A nanobody against a Nitrospirota trigger factor C-terminal domain-containing protein

The starting design is a nanobody that lies along a helix of its target, a trigger factor C-terminal domain-containing protein from Nitrospirota, using its framework as well as its CDR loops. All structures and binding effects here are model predictions, and experiments might show otherwise.

Target sequence: MTRLKVEAKDNKEVSQLMQSAIQAEIKRIEIGLNSTNRIIAEFEKKYGISSEKFVKDFAVGDLKGKDEEYAKWADALKLKKRMEDDLKKLKEVEIENVSFFRG

Starting nanobody: QVQLVESGGGLVQAGGSLRLSCAASGSISNIASTGWYRQAPGKQRELVAVIFRNGKLTYADSVEGRSTISSDNAKNTVYLQLSSLKPEDTAVYYCNAMQRRGGDGPRFEDYWGQGTQVTVSS

Here is the predicted structure of the unmutated complex.
Amino acid sequence: MTRLKVEAKDNKEVSQLMQSAIQAEIKRIEIGLNSTNRIIAEFEKKYGISSEKFVKDFAVGDLKGKDEEYAKWADALKLKKRMEDDLKKLKEVEIENVSFFRG
Amino acid sequence: QVQLVESGGGLVQAGGSLRLSCAASGSISNIASTGWYRQAPGKQRELVAVIFRNGKLTYADSVEGRSTISSDNAKNTVYLQLSSLKPEDTAVYYCNAMQRRGGDGPRFEDYWGQGTQVTVSS
Repeated sequence: MTRLKVEAKDNKEVSQLMQSAIQAEIKRIEIGLNSTNRIIAEFEKKYGISSEKFVKDFAVGDLKGKDEEYAKWADALKLKKRMEDDLKKLKEVEIENVSFFRG
Repeated sequence: QVQLVESGGGLVQAGGSLRLSCAASGSISNIASTGWYRQAPGKQRELVAVIFRNGKLTYADSVEGRSTISSDNAKNTVYLQLSSLKPEDTAVYYCNAMQRRGGDGPRFEDYWGQGTQVTVSS
């Protein structure tokens, strides 16, 4: 769990804007995942193997001299993992308003 | 807890239209967004459309211009109107609600319906 502390004169309004921005970013990333998943699915369909098998076999096999297409598949899988990790982090953010003056 | 019940799915010919409904019940305070996702066989679930509490709308590129998301807050219901349907729109459509939570728990919590099948024949 990640907490963001907001300390400002208008911290309720700033907190609401930050929450809205985080939510919008979550949905933006989900839209990007739509596209990345379609790219991955097309590779899996084209080569008739799962991405799990692709990663396992090419981690053991030789990728040197292979065409740009195999690199694109691997990059899409890395991007997907990054996006999924970012979604998890953003969904765990909690915003806490902190009094500007204690007391 | 938030319960979501989808309805309105079915079999339709290409070029046709469907209106999906998602009724929300239970502890529905602080829902920040309600949206529709879909999952075709052998594919990952993807976002279709979202309506935020402030009224902002977001659509996936694949359905932009062919879909409209709307809400009826008096009925706690969100609708997805799909038109000009294509065979690639065939999927189970799921309603999702993101609830904003305070305290020590997760900041946003997702709730899902059981899904409604949409099948578009060519």

Numbering is sequential along each chain, with no antibody scheme. The binder's Ser33, Val50, Phe52, Met98 and Arg100 cover the target helix from Gln19 to Lys27, and framework residues Tyr37, Gln44, Glu46 and Leu47 follow it as far as target Arg38. In CDR3, Phe108 rests against the same helix, while Arg107 and Asp110 engage a second target segment, Lys91 to Glu94.

The first round, Asn96→Arg at the base of CDR3, is predicted to destabilize the complex severely. The asparagine only grazes target Lys27, and with arginine the nanobody has no reliable placement. A long, positive side chain is probably unwelcome beside that lysine.

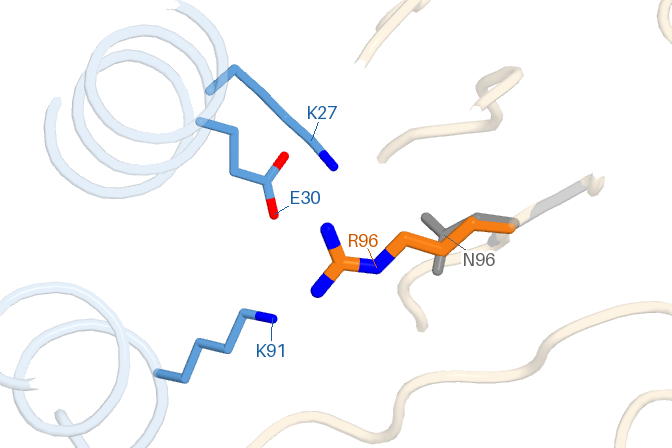
Asn96→Arg overlaid on the starting pose near target Lys27, Glu30 and Lys91, with the old side chain gray, the new one orange and target residues blue. Here and below, any dashes link polar atoms that lie close in one sampled model; some don't hold up in repeat predictions, and the text doesn't count them.

With Tyr59→Gln in CDR2, predicted affinity falls steeply. The tyrosine makes only glancing contact with target Ile31, too little to explain why the variant lacks a convincing pose. The ring may instead support the nanobody's own structure.

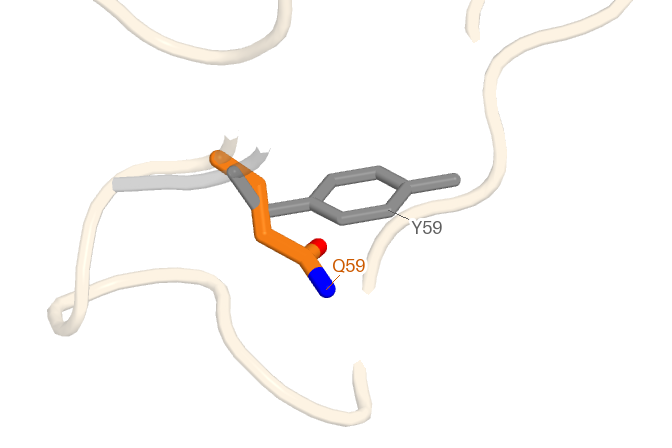
Tyr59→Gln on the starting pose, with no target residue near enough to draw.

Pairing Phe108→Met with Asp110→Leu in CDR3 is expected to hurt badly. Phe108 lies against target Ile22 and Gln23 and shares a backbone hydrogen bond with target Lys91, whose side chain forms a salt bridge with Asp110. Leucine cannot keep that bridge and methionine lacks the flat ring, so either could be responsible.

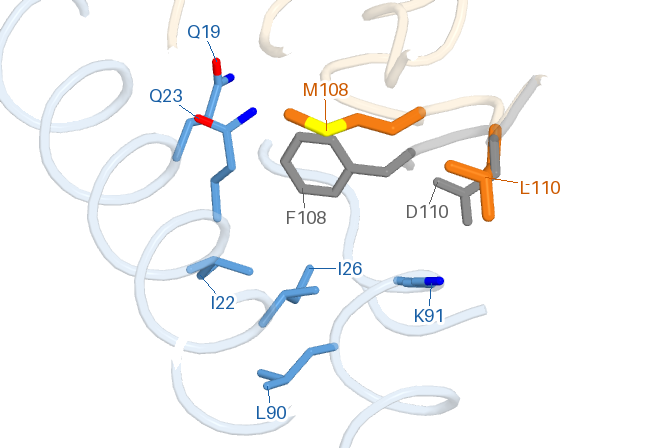
Phe108→Met and Asp110→Leu on the starting pose, with target Ile22, Gln23, Ile26 and Lys91.

Asp110→Glu, made alone, is predicted to be very damaging. The charge that pairs with target Lys91 survives, yet the binding mode becomes uncertain. This suggests that the site needs aspartate's shorter reach as well as its charge.

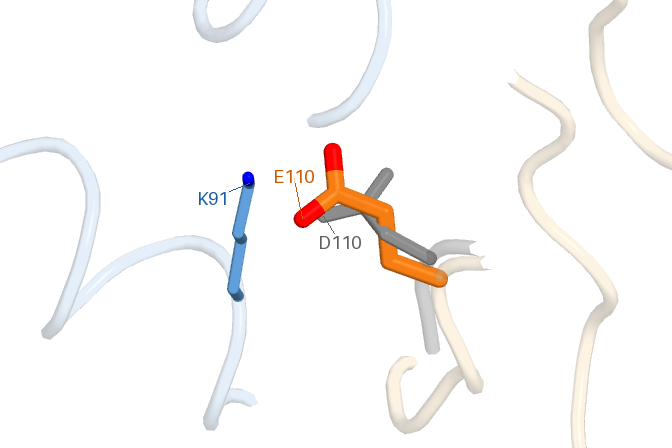
Asp110→Glu on the starting pose, beside target Lys91.

Next come Gly103→Asn and Phe108→Gly, which leave the nanobody far less likely to bind, by the model. Gly103, in CDR3, only brushes target Met1, Arg3 and Glu94, whereas glycine at 108 removes the whole ring from target Ile22 and Gln23. Lost packing is a plausible cause, but the two mutations are not separated.

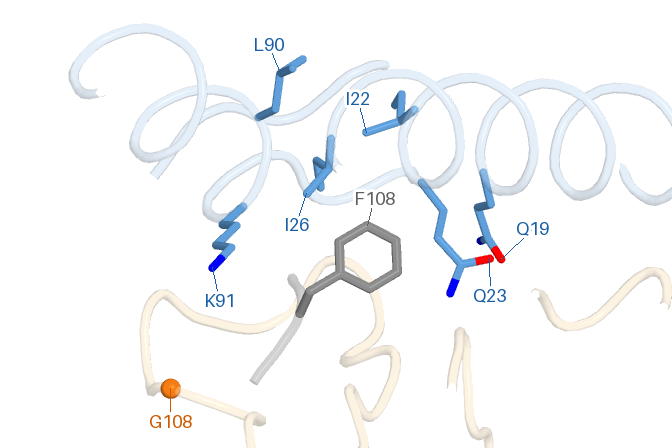
Phe108→Gly on the starting pose, among target Gln19, Ile22, Gln23 and Lys91.

Predicted affinity drops sharply when Val50→Lys in CDR2 joins Asp104→Gln in CDR3. Val50 sits against target Lys27, while Asp104 skims target Met1 and Arg3. The new lysine may be repelled by Lys27, and glutamine may give up a weak attraction to Arg3, though there is no trustworthy pose to check either idea.

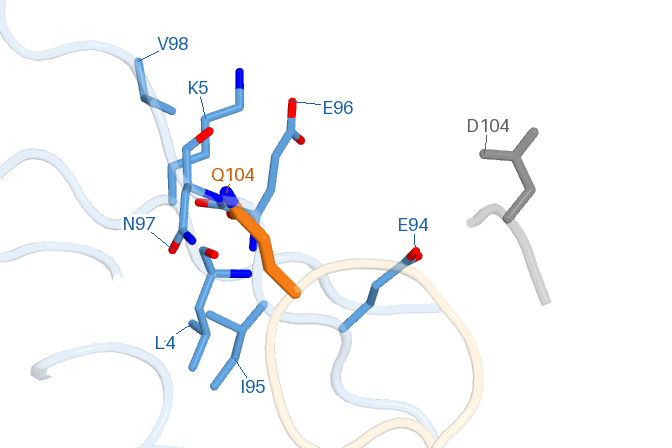
Asp104→Gln on the starting pose, with target Leu4, Lys5 and Glu94 through Val98.

On its own, Gly103→Leu is predicted to destabilize the complex greatly. The glycine's faint contacts with target Met1, Arg3 and Glu94 hardly account for that. Perhaps the loop needs a backbone conformation that glycine adopts more easily than leucine or asparagine. The starting design remains the current lead.

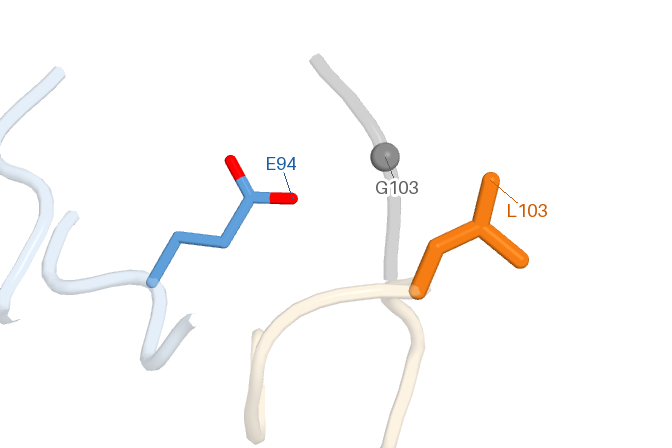
Gly103→Leu on the starting pose, near target Glu94.

The following round combines Ala32→His in CDR1 with Gln99→Arg in CDR3 and is predicted to be advantageous. Where alanine scarcely reaches target Gln23, histidine lies against both Gln19 and Gln23 and hydrogen-bonds to Gln19. The binder's Met98 also gains packing against Gln23. Position 99 has no lasting target contact before or after, but an indirect effect on CDR3 is possible, so the credit belongs to the pair. Both mutations enter the current lead.

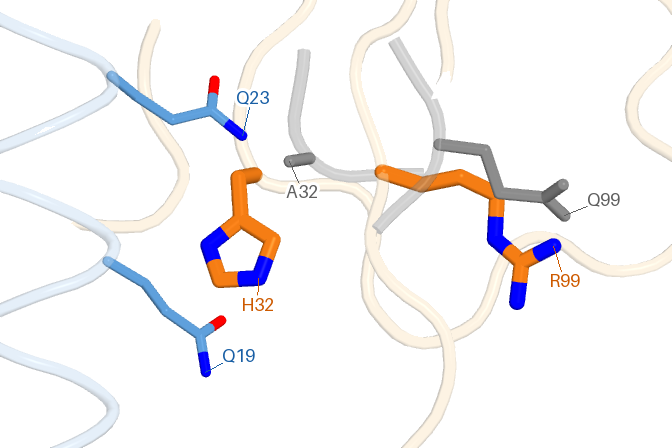
Ala32→His and Gln99→Arg, with target Gln19 and Gln23.

On that background, Phe52→Tyr in CDR2 is expected to hurt a great deal. The phenylalanine covers target Gln23, Ala24 and Lys27, and the tyrosine variant cannot be placed with confidence. The only addition is a hydroxyl, which may find neither room nor a hydrogen-bond partner against the helix.

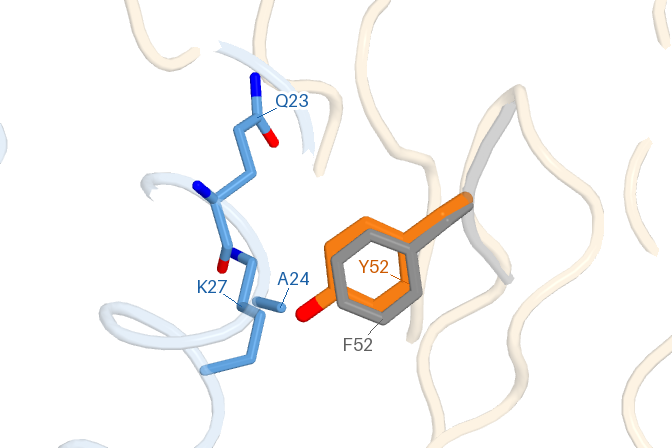
Phe52→Tyr on the earlier pose, facing target Gln23, Ala24 and Lys27.

With His32→Gly, predicted affinity rises. The histidine's hydrogen bond and packing at target Gln19 disappear, leaving a light touch on Gln23, and the binder's Leu47 loses its packing against target Glu30. The contacts do not explain the gain, though glycine might let CDR1 settle more comfortably. Evidently the histidine's interactions are dispensable. The current lead now carries Gly32 and Arg99.

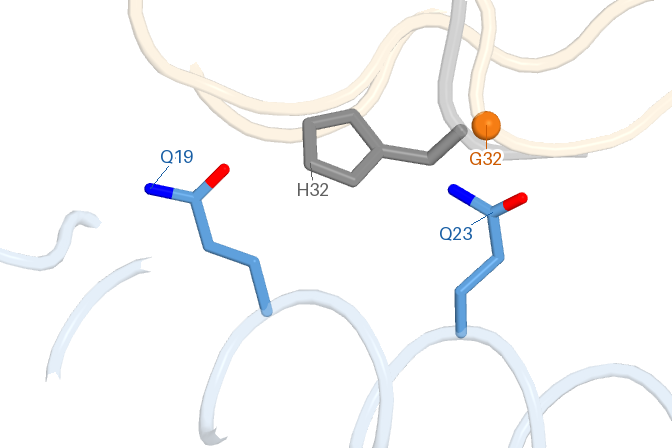
His32→Gly, beside target Gln19 and Gln23.

Together, Met98→Ser and Phe108→Val are predicted to be highly damaging. In the current lead, Met98 lies across target Gln23, Ile26 and Lys27, and Phe108 across target Gln19, Ile22, Gln23 and Lys91. Shrinking both probably hollows out the hydrophobic center of the interface, although neither mutation's share is known.

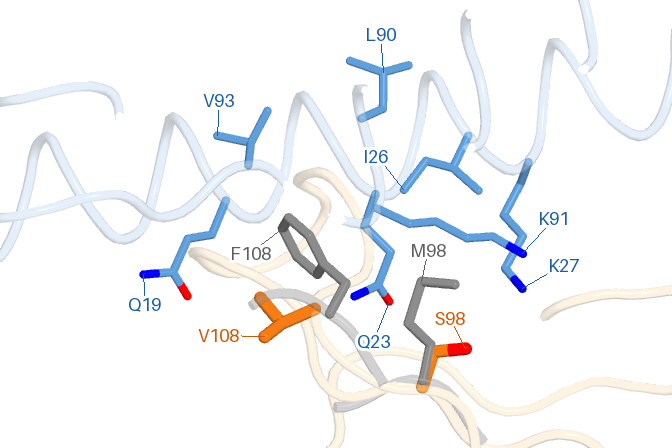
Met98→Ser and Phe108→Val on the earlier pose, with target Gln19, Gln23, Ile26, Lys27 and Lys91.

Ser33→Leu in CDR1 makes binding much less likely, by the model. The serine engages target Gln23 through side-chain and backbone hydrogen bonds, and no dependable pose emerges with leucine. It has no hydroxyl, and its branched bulk probably crowds the helix.

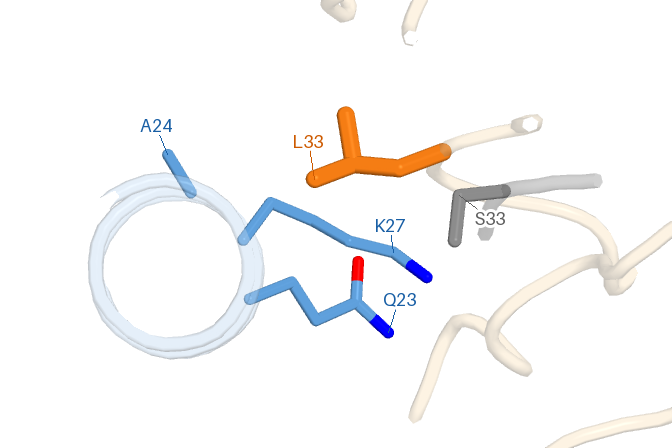
Ser33→Leu, with target Gln23, Ala24 and Lys27.

For Phe108→Ile alone, predicted affinity falls a long way. Isoleucine is also hydrophobic, but it is branched close to the backbone and apparently cannot replace a ring that spans target Gln19, Ile22, Gln23 and Lys91. With position 108 isolated, this round argues that shape matters there beyond hydrophobicity.

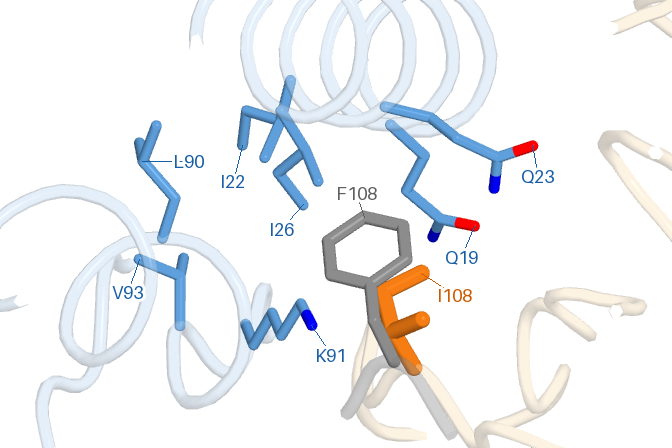
Phe108→Ile on the earlier pose, among target Gln19, Ile22, Gln23, Ile26 and Lys91.

The CDR3 combination of Met98→Gln and Arg107→Asn is predicted to destabilize the complex strongly. Glutamine puts a polar amide where methionine covers target Ile26 and its neighbors. Arg107 runs along target Glu92, Val93 and Glu94 and hydrogen-bonds to the Glu92 backbone, and a short, neutral asparagine seems less suited to that acidic stretch. Either change could account for the result.

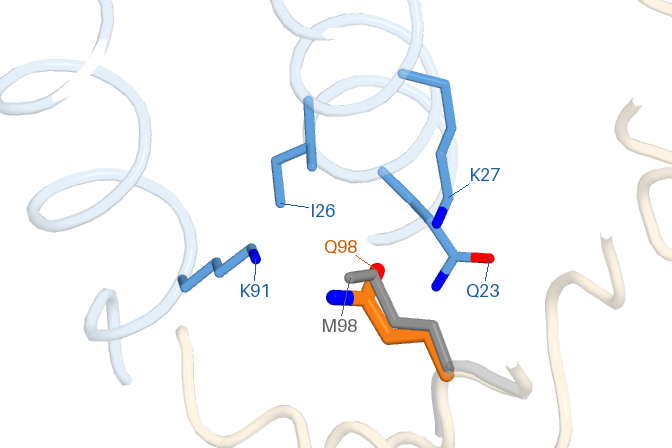
Met98→Gln on the earlier pose, with target Gln23, Ile26, Lys27 and Lys91.

Ser33→Ala is predicted to be tolerated, with essentially no change. Alanine gives up the hydrogen bonds to target Gln23 and only grazes it and Lys27. Meanwhile the binder's Leu47 regains packing against target Glu30, and Met98 adds a backbone hydrogen bond to Gln23. Taken with the leucine result, this suggests that small size matters more than the hydroxyl. The current lead keeps serine.

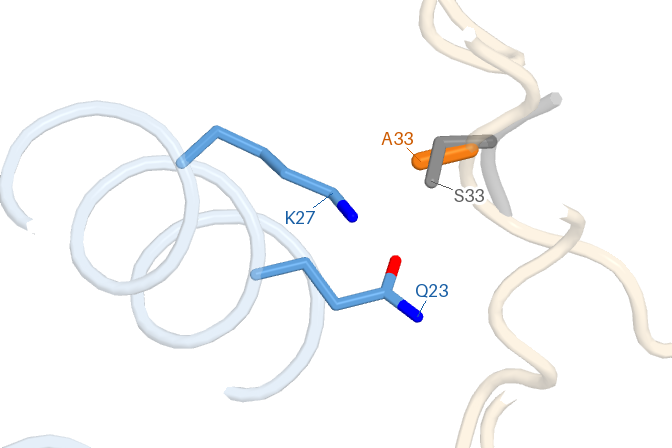
Ser33→Ala, next to target Gln23 and Lys27.

Arg101→Ile with Phe108→Ala is expected to hurt severely. Arg101, in CDR3, makes a backbone hydrogen bond to target Gln19, which isoleucine could in principle retain, whereas alanine cannot fill the ring's space between target Ile22 and Lys91. The result fits a need for phenylalanine but says little about position 101 itself.

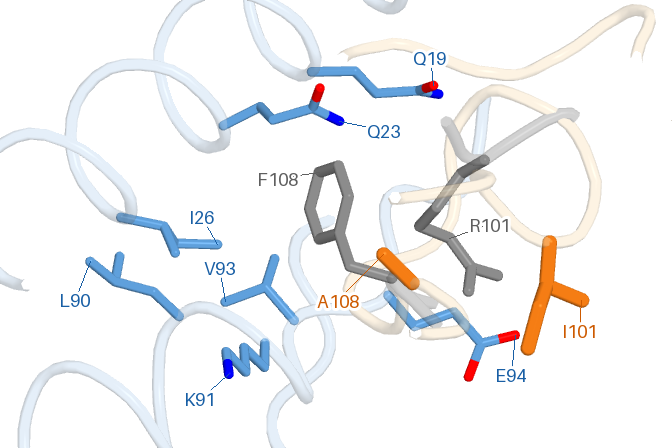
Arg101→Ile and Phe108→Ala on the earlier pose, with target Gln19, Gln23, Ile26, Lys91 and Glu94.

Arg100→Tyr in CDR3 is predicted to stabilize the complex. In the current lead the arginine hydrogen-bonds to target Ser20; tyrosine instead leans on target Gln19 and hydrogen-bonds to the backbone of target Ile95. A rigid ring with a polar tip seems well suited to linking the helix and the strand. Elsewhere, the binder's Arg107 recovers a backbone hydrogen bond with target Lys91 and Phe108 gains packing against target Ile26, while Met98 loses its packing against target Lys27. The mutation is kept.

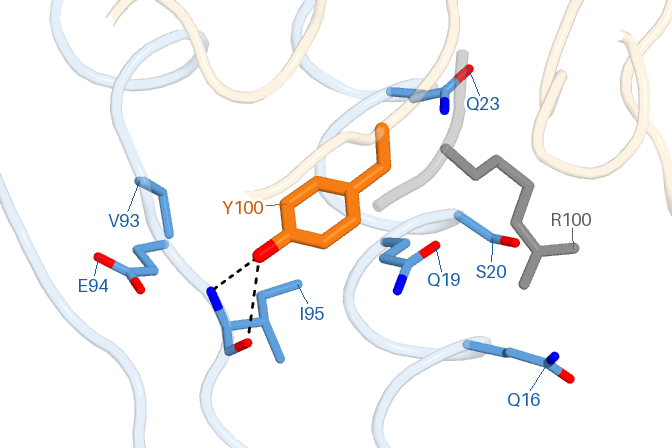
Arg100→Tyr, with target Gln19, Ser20, Glu94 and Ile95.

The best design overall therefore carries Ala32→Gly, Gln99→Arg and Arg100→Tyr. By the model it is far more likely to bind than the starting nanobody, although confidence in its interface is only moderate.

Final nanobody: QVQLVESGGGLVQAGGSLRLSCAASGSISNIGSTGWYRQAPGKQRELVAVIFRNGKLTYADSVEGRSTISSDNAKNTVYLQLSSLKPEDTAVYYCNAMRYRGGDGPRFEDYWGQGTQVTVSS

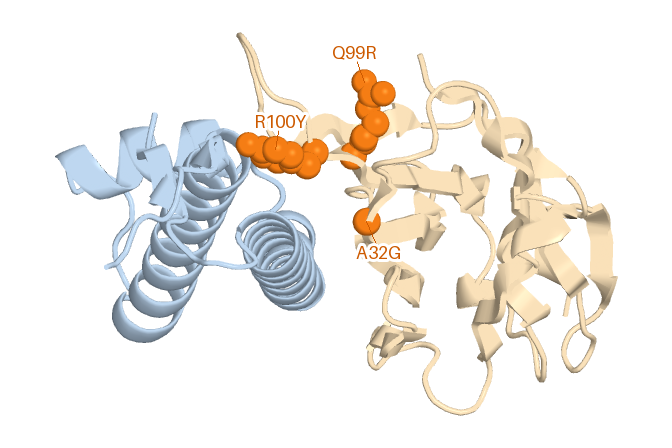
The whole final complex, with the target pale blue, the binder pale orange and side chains that differ from the start as orange spheres.

Against this target, the predictions favor a binder that covers the helix from Gln19 to Arg38 while holding the segment from Lys91 to Ile95. At the center, they favor phenylalanine at binder positions 52 and 108, where even tyrosine and isoleucine, respectively, fare poorly. Around these, they prefer a bridging tyrosine at 100, aspartate at 110 opposite target Lys91, serine or alanine at 33, and glycine at 32 and 103. Hydrophobic Val50 and Met98 and positive Arg99 and Arg107 belong to the favored design, though each is tested only in a pair. Framework Tyr37, Gln44, Glu46 and Leu47 supply hydrogen bonds, packing and a salt bridge farther along the helix, with alternatives untested.

The predictions argue against bulk at binder positions 33 and 103, a longer acid at 110, loss of the ring at 108 and new positive charge beside target Lys27. They also favor keeping the binder's Tyr59, despite its slight contact, and Asn96, which hydrogen-bonds to target Lys27 in the final complex.